The target is the core-binding domain of the integrase from Shigella phage Sf6. The site of interest is largely helical, with hydrophobic side chains lying among acidic and basic ones.

Target sequence: NSFSAIYKEWYDHKKQVWSVGYATELAKMFDDDILPIIGGLEIQDIEPMQLLEVIRRFEDRGAMERANKARRRCGEVFRYAI

Starting binder, a nanobody: EVQLVESGGGTVQPGGSLRLSCEVSGTTVSSSFGGWDRQAPGKQRELVATINIYGRTNYADSVKGRFAISRDKDKNTVYLEMNNLKPEDTAVYYCDVLAKPVGGPLFEESWGQGTQVTVSS

A model of the two together, with the target as the first chain:
Amino acid sequence: NSFSAIYKEWYDHKKQVWSVGYATELAKMFDDDILPIIGGLEIQDIEPMQLLEVIRRFEDRGAMERANKARRRCGEVFRYAI
Amino acid sequence: EVQLVESGGGTVQPGGSLRLSCEVSGTTVSSSFGGWDRQAPGKQRELVATINIYGRTNYADSVKGRFAISRDKDKNTVYLEMNNLKPEDTAVYYCDVLAKPVGGPLFEESWGQGTQVTVSS
Repeated sequence: NSFSAIYKEWYDHKKQVWSVGYATELAKMFDDDILPIIGGLEIQDIEPMQLLEVIRRFEDRGAMERANKARRRCGEVFRYAI
Repeated sequence: EVQLVESGGGTVQPGGSLRLSCEVSGTTVSSSFGGWDRQAPGKQRELVATINIYGRTNYADSVKGRFAISRDKDKNTVYLEMNNLKPEDTAVYYCDVLAKPVGGPLFEESWGQGTQVTVSS
């Protein structure tokens, strides 16, 4: 399965415990900054350098808190795929 | 499977220093995203520090300038040096690694069991 497909399953499962505002903001982060880079890749084929490209987008524009959030939430998506 | 073992915690007085160690097995720290979280009693778990694959570090504002995250690829270990410790730093500290396990296809986020740090006189 692609990262995008696993993300969608994870998101639909997790949003039940989040506020609407938080869930919406999280989806926007994935749609704008994460999925364009790795969303179409098979989740088992994602390599460290591709994930680094995702994280670097946030770091390079000084958005360090969002970089950490992106890393943690991607980790949750990978865990969901297990 | 990736496994993490934290050590180096303990009790120190305010102003003291500790170095936490997180020994990693099942992957290499040089190809991994490392980090430390902490959780004080009755509080939510909070991010303390991270280190990415090429060594760029990030810190929570509350620890910036006092804590330093690093890694040693020869010992396959992630460290957190904590200086000028304050009572507010009292917590259980958890290391984490986001990496592909040796022999496995998927990225895996793994956490240690935690090491207690207590700052009191």

All structures and binding effects here come from computation, not from measurement. Numbering is sequential along each chain and follows no antibody scheme. Each step alters the template, meaning the best design so far.

## Step 1: I53M + F107V

In the binder, Ile53 of CDR2 touches target Pro48, and Phe107 of CDR3 rests against target Ile46, Glu47, Pro48, Leu51 and Phe78. After I53M + F107V, predicted affinity is lower, and the template stays. Met53 adds target Met49 and Leu52, but Val107 no longer reaches target Ile46. Losing the ring may cost more than methionine gains.

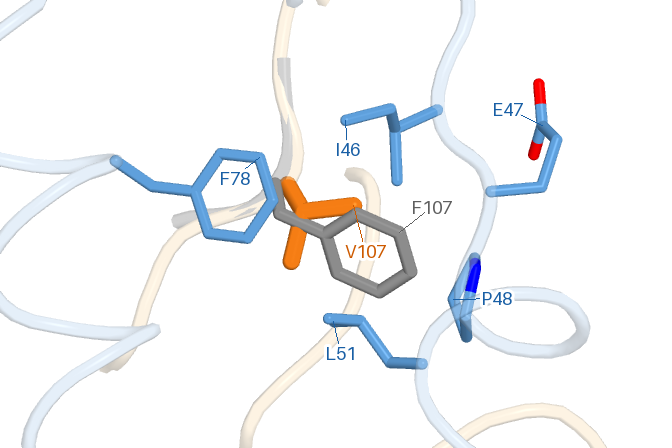
F107V, with the old side chain gray, the new one orange, and target Ile46, Glu47, Pro48, Leu51 and Phe78 blue. Dashes in these pictures mark polar contacts in a single prediction; only those that persist from model to model count as bonds in the text.

## Step 2: L98N

Leu98 in CDR3 lies against target Leu51 and Arg71. The L98N variant is predicted to underperform the template by a wide margin and is dropped. It cannot be placed reliably on the target, so its contacts are unknown. A polar amide probably suits this greasy spot poorly.

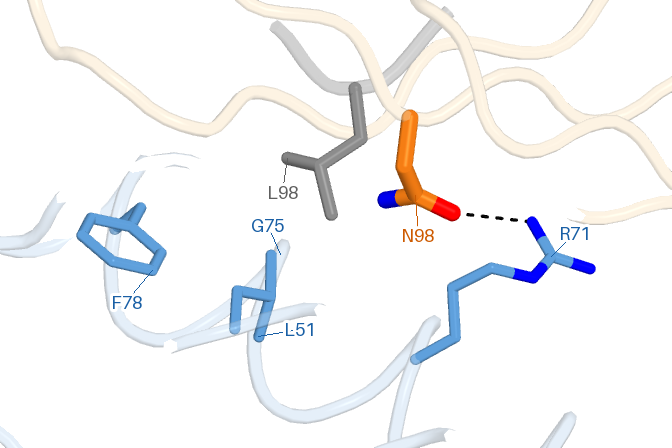
L98N beside target Leu51, Arg71, Gly75 and Phe78.

## Step 3: I51Y + N58Y

In CDR2, Ile51 has no consistent partner, while Asn58 touches target Met64. The computed effect of I51Y + N58Y is favorable, and both changes enter the template. Tyr58 keeps Met64 and adds packing and a hydrogen bond with target Glu65. Tyr51 still finds no steady partner, so Tyr58 is the likelier contributor, though the pairing leaves this unproven.

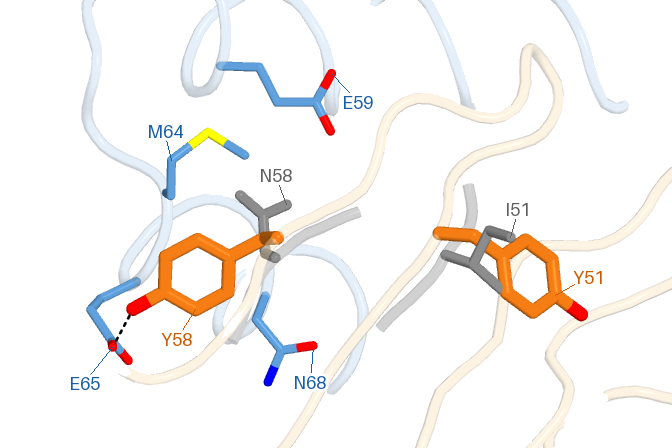
N58Y and I51Y with target Glu59, Met64, Glu65 and Asn68.

## Step 4: Y58N + L106T

Binder Tyr58 engages target Met64 and Glu65, and Leu106 in CDR3 touches target Ile43 and Ala81. The pair is modelled as affinity-reducing and is not kept. Asn58 trades Glu65 for a hydrogen bond to target Glu59, and Thr106 bonds to the Ile43 backbone. These bonds apparently do not repay the lost packing.

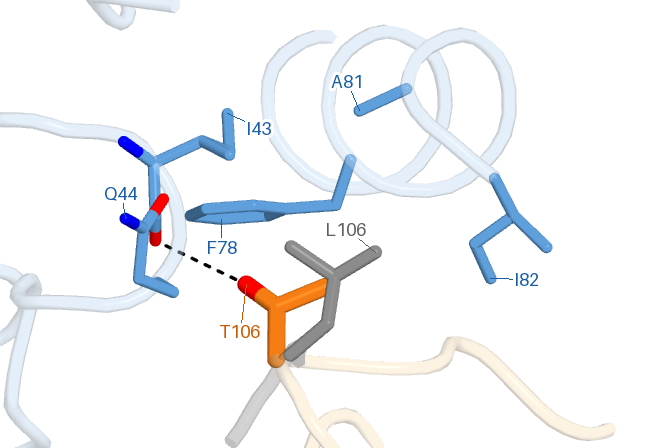
L106T near target Ile43, Gln44 and Ala81.

## Step 5: G34Q + E109D

Gly34 in CDR1 grazes target Arg71. Glu109 in CDR3 forms salt bridges with target Arg71 and Arg72, plus a backbone hydrogen bond to target Arg79. Set against the template, the variant is far inferior in predicted binding and is discarded. The shorter Asp109 loses those links and touches target Gly75, while Gln34 gains nothing. Either lost charge pairing or crowding at position 34 could be responsible.

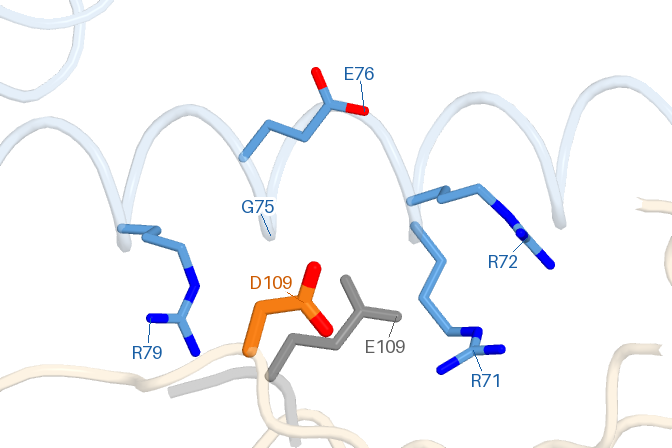
E109D among target Arg71, Arg72, Gly75 and Arg79.

## Step 6: G34E + D96S

Binder Gly34 sits at the edge of target Arg71, and Asp96 in CDR3 pairs with target Arg71 and Arg72. With G34E + D96S, the modelled complex seems much more loosely bound, so the template stands. Ser96 loses both salt bridges, and Glu34 forms none. An acid at 34 does not appear to substitute for one at 96.

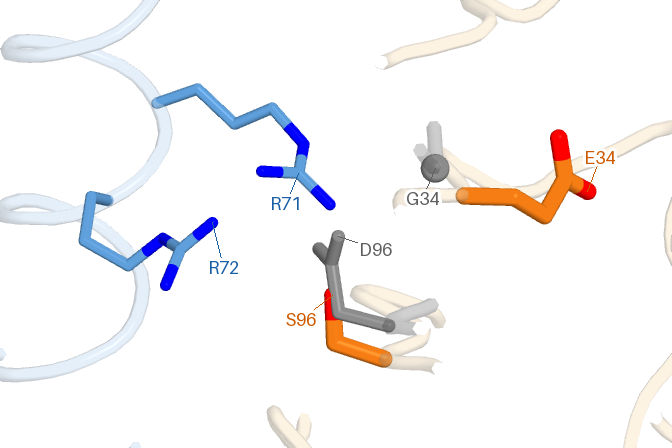
D96S and G34E with target Arg71 and Arg72.

## Step 7: T50N

Thr50 in CDR2 only brushes target Asn68 and Arg71. After T50N, predicted affinity is higher, and the change is carried forward. Asn50 hydrogen-bonds to Asn68 and leans on Arg71. Its amide extends farther than threonine's hydroxyl, which plausibly turns a near miss into a useful polar contact.

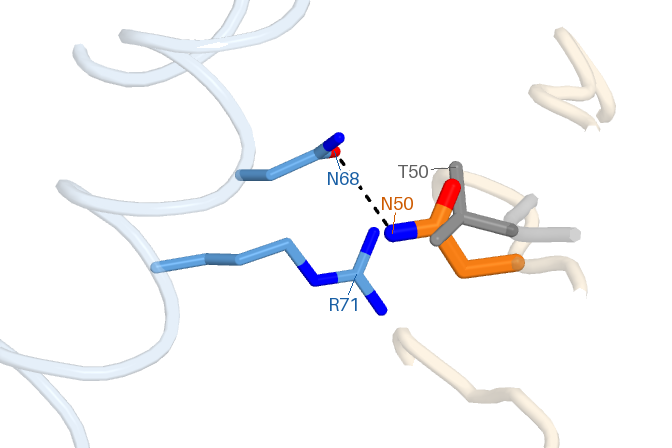
T50N facing target Asn68 and Arg71.

## Step 8: Y51F + D96K

In this template, binder Tyr51 makes a backbone hydrogen bond to target Arg71, and binder Asp96 pairs with target Arg72. The variant's computed binding falls far short of the template's, and it is rejected. No dependable bound structure emerges. Repulsion between lysine and the target arginines is a reasonable guess, although Y51F may contribute.

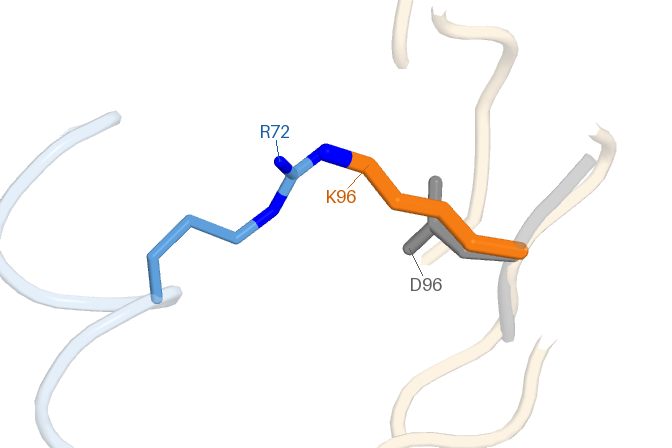
D96K, laid onto the earlier design's pose, beside target Arg72.

## Step 9: Y54R + P105R

Tyr54 in CDR2 covers target Met49, Leu52 and Arg56, and Pro105 in CDR3 touches target Gln44. The predicted effect on binding is favorable, and both arginines join the template. Arg105 keeps Gln44 and adds a salt bridge to target Asp45. Arg54 retains Leu52 but brings positive charge near target Arg56. The new bridge may outweigh that repulsion, but neither change is tested alone here.

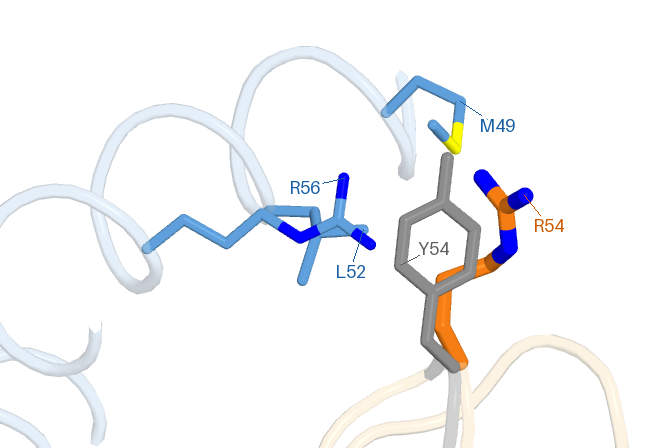
Y54R beside target Met49, Leu52 and Arg56.

## Step 10: S31V + R105Y

Ser31 in CDR1 skims target Pro48, while binder Arg105 engages target Gln44 and Asp45. The pair is modelled as strongly affinity-reducing and is set aside. Val31 remains peripheral, and Tyr105 keeps Gln44 without the salt bridge. This suggests that positive charge opposite Asp45 matters, though valine may carry its own cost.

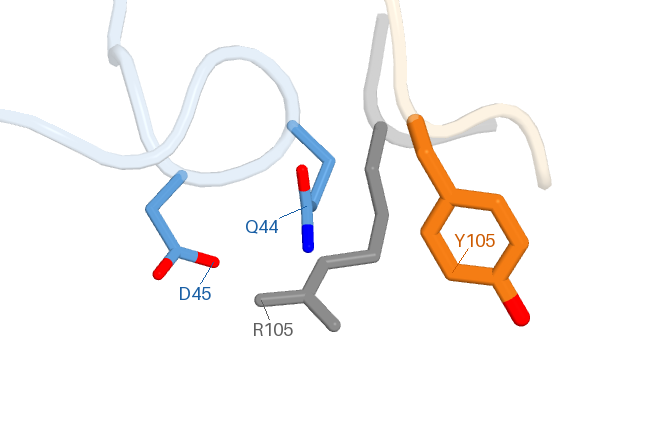
R105Y next to target Gln44 and Asp45.

## Step 11: R54D + D96W

Binder Arg54 touches target Leu52 near target Arg56, and binder Asp96 bridges target Arg71 and Arg72. In predicted binding, the variant is indistinguishable from the template, which is retained. Asp54 turns repulsion into a salt bridge with target Arg56. Trp96 loses its bridges but lies against Arg71. The new charge pair, the ring's packing, or both may offset the loss.

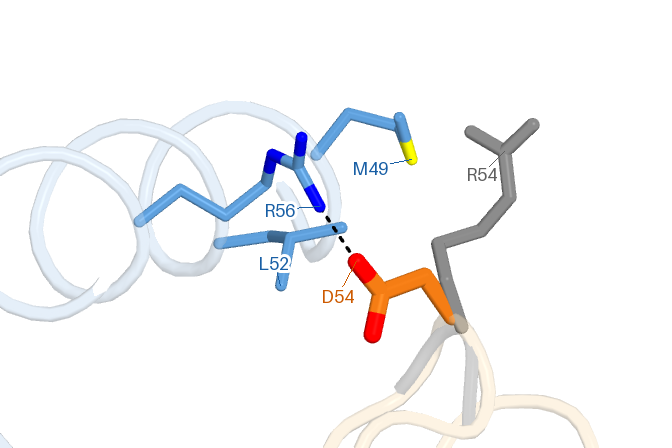
R54D with target Met49, Leu52 and Arg56.

## Step 12: G34F + K100R

Binder Gly34 lightly meets target Arg71. Lys100 in CDR3 bonds to the backbone of target Ile46 and pairs with target Glu47. With both changes, the modelled complex seems far more loosely bound, and neither is kept. Arg100 holds the salt bridge and adds target Pro48 but loses the backbone bond. Phe34 gains nothing. These modest shifts hardly explain the drop; bulk at 34 may strain the binder.

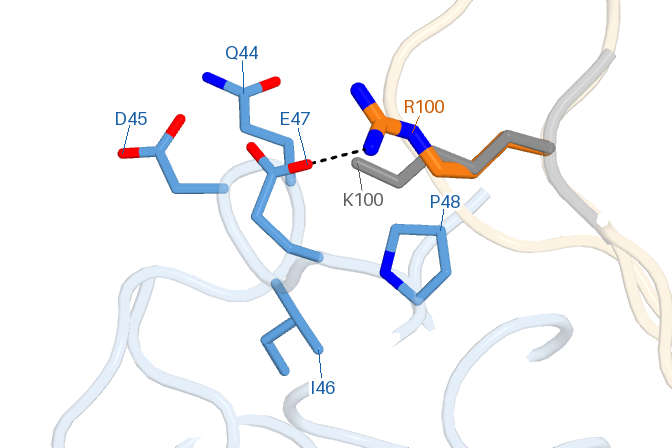
K100R near target Ile46, Glu47 and Pro48.

## Step 13: E109Q

Binder Glu109 now forms a salt bridge with target Arg72. After E109Q, predicted affinity is about the same, and the template stays. Gln109 makes only glancing contact with target Arg71, Arg72, Gly75 and Arg79. The bridge therefore looks dispensable, which shifts suspicion in step 5 toward G34Q or aspartate's shorter reach.

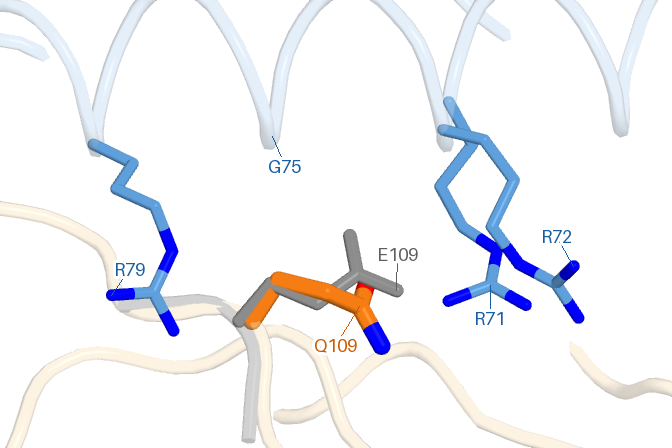
E109Q among target Arg71, Arg72, Gly75 and Arg79.

## Step 14: F107D

Binder Phe107 occupies the patch formed by target Ile46, Glu47, Pro48, Leu51 and Phe78. F107D is predicted to underperform the template severely and is dropped. The variant has no trustworthy placement on the target. Aspartate presumably fails by removing the ring and putting negative charge on a mostly nonpolar surface beside Glu47.

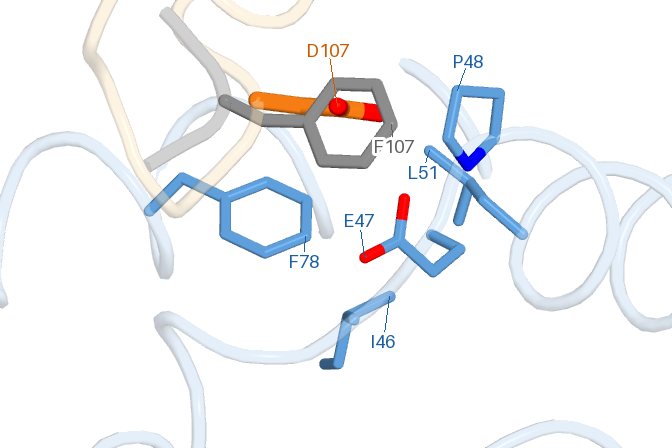
F107D, laid onto the earlier design's pose, with target Ile46, Glu47, Pro48, Leu51 and Phe78.

## Step 15: D96P

Binder Asp96 pairs with target Arg71 and Arg72. The computed verdict on D96P is strongly unfavorable, so aspartate remains. Pro96 scarcely reaches Arg72, and a new bridge from binder Glu109 to target Arg71 does not rescue it. Proline offers neither aspartate's charge nor tryptophan's broad surface, and it may also distort the backbone.

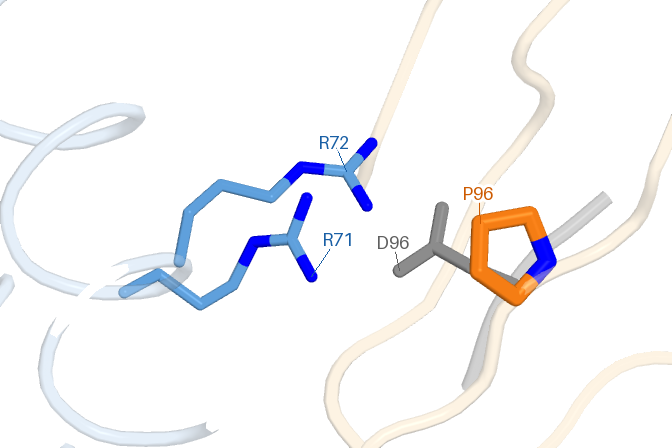
D96P facing target Arg71 and Arg72.

## Step 16: S31A + G34S

Binder Ser31 and Gly34 make marginal contact with target Pro48 and Arg71, respectively. The pair is predicted to be affinity-reducing and is not adopted. Neither new residue touches the target consistently, and binder Leu98 and Trp111 lose their packing against target Arg71 and Arg72. Even a small side chain at 34 may disturb its neighbors, though S31A cannot be excluded.

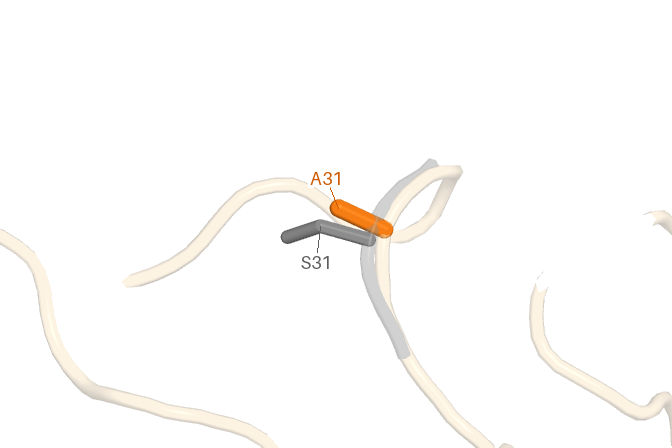
S31A, with no target residue close enough to be drawn.

## Step 17: R54Q

Binder Arg54 rests on target Leu52, close to the like charge of target Arg56. Compared with the template, R54Q is indistinguishable in computed binding, so arginine stays. Gln54 keeps Leu52 and removes the repulsion. Positive charge here seems to matter little, which fits a larger role for Arg105 in step 9.

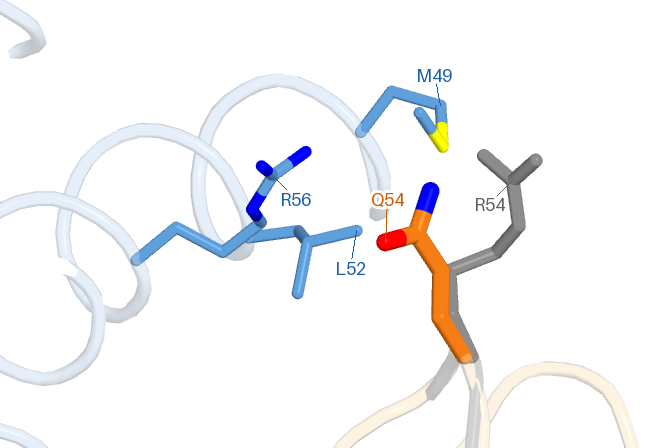
R54Q beside target Met49, Leu52 and Arg56.

## Step 18: R54Y + Y58S

Binder Arg54 touches target Leu52, and binder Tyr58 engages target Met64 and Glu65. With R54Y + Y58S, the modelled complex seems much more loosely bound, and the template stands. Tyr54 regains target Met49. Ser58 keeps Met64 and bonds to target Asn68 but loses Glu65. Since earlier templates accommodate Tyr54, losing the ring at 58 is the likelier cause.

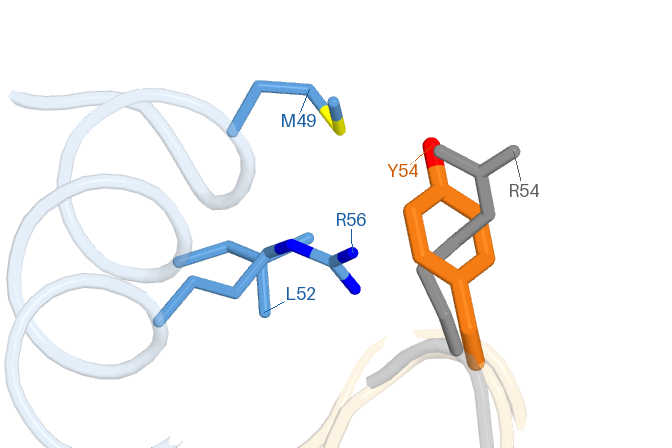
R54Y with target Met49, Leu52 and Arg56.

## Step 19: K100H

Binder Lys100 links to the backbone of target Ile46 and the charge of target Glu47. After K100H, expected affinity is about the same, and lysine stays. His100 preserves the backbone bond and exchanges the salt bridge for contact with target Pro48, apparently an even trade.

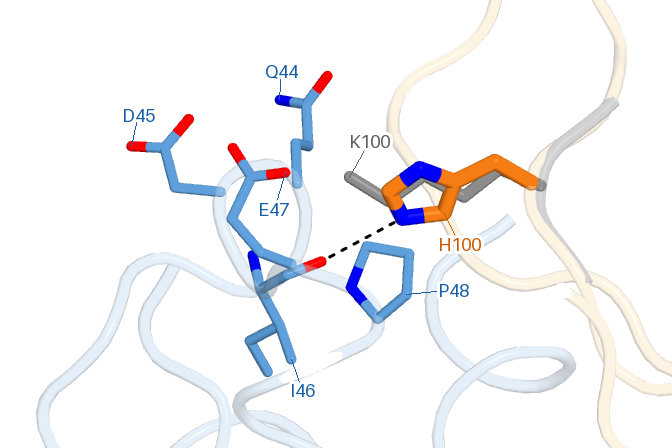
K100H near target Ile46, Glu47 and Pro48.

## The resulting design

The best design carries T50N + I51Y + Y54R + N58Y + P105R. It is predicted to bind far better than the starting nanobody, and its interface is modelled with confidence.

Final sequence: EVQLVESGGGTVQPGGSLRLSCEVSGTTVSSSFGGWDRQAPGKQRELVANYNIRGRTYYADSVKGRFAISRDKDKNTVYLEMNNLKPEDTAVYYCDVLAKPVGGRLFEESWGQGTQVTVSS

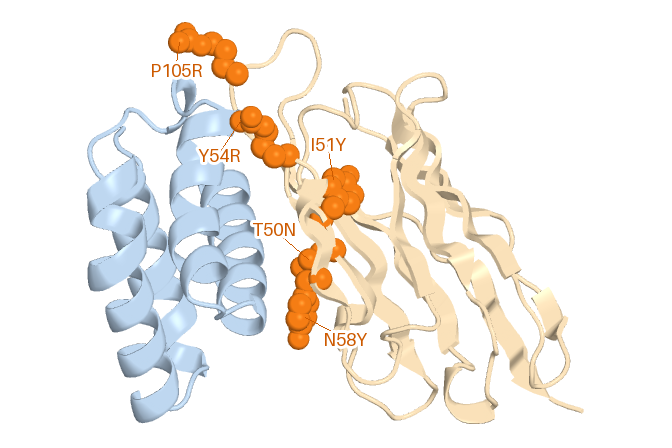
The whole final complex, target pale blue and binder pale orange, with side chains that differ from the start as orange spheres.

## What this target wants

The predictions favor a hydrophobic center, with binder Phe107 and Leu98 covering the surface around target Leu51. Binder Phe33 shares this surface but is never varied. Around that center, they favor an amide at binder position 50 for target Asn68 and, on the evidence of paired changes, tyrosine at 58 for target Met64 and Glu65 and arginine at 105 for target Asp45. Aspartate at 96 suits target Arg71 and Arg72; its only tolerated replacement is tryptophan, tried together with R54D.

Binder positions 54, 100 and 109 are more forgiving, each giving up its charge in a single change at no clear predicted cost. The predictions argue against polar or charged residues in the hydrophobic center, and against proline, and probably serine or lysine, at 96. They also favor leaving glycine at 34: every variant that replaces it fares worse, although each carries a second change.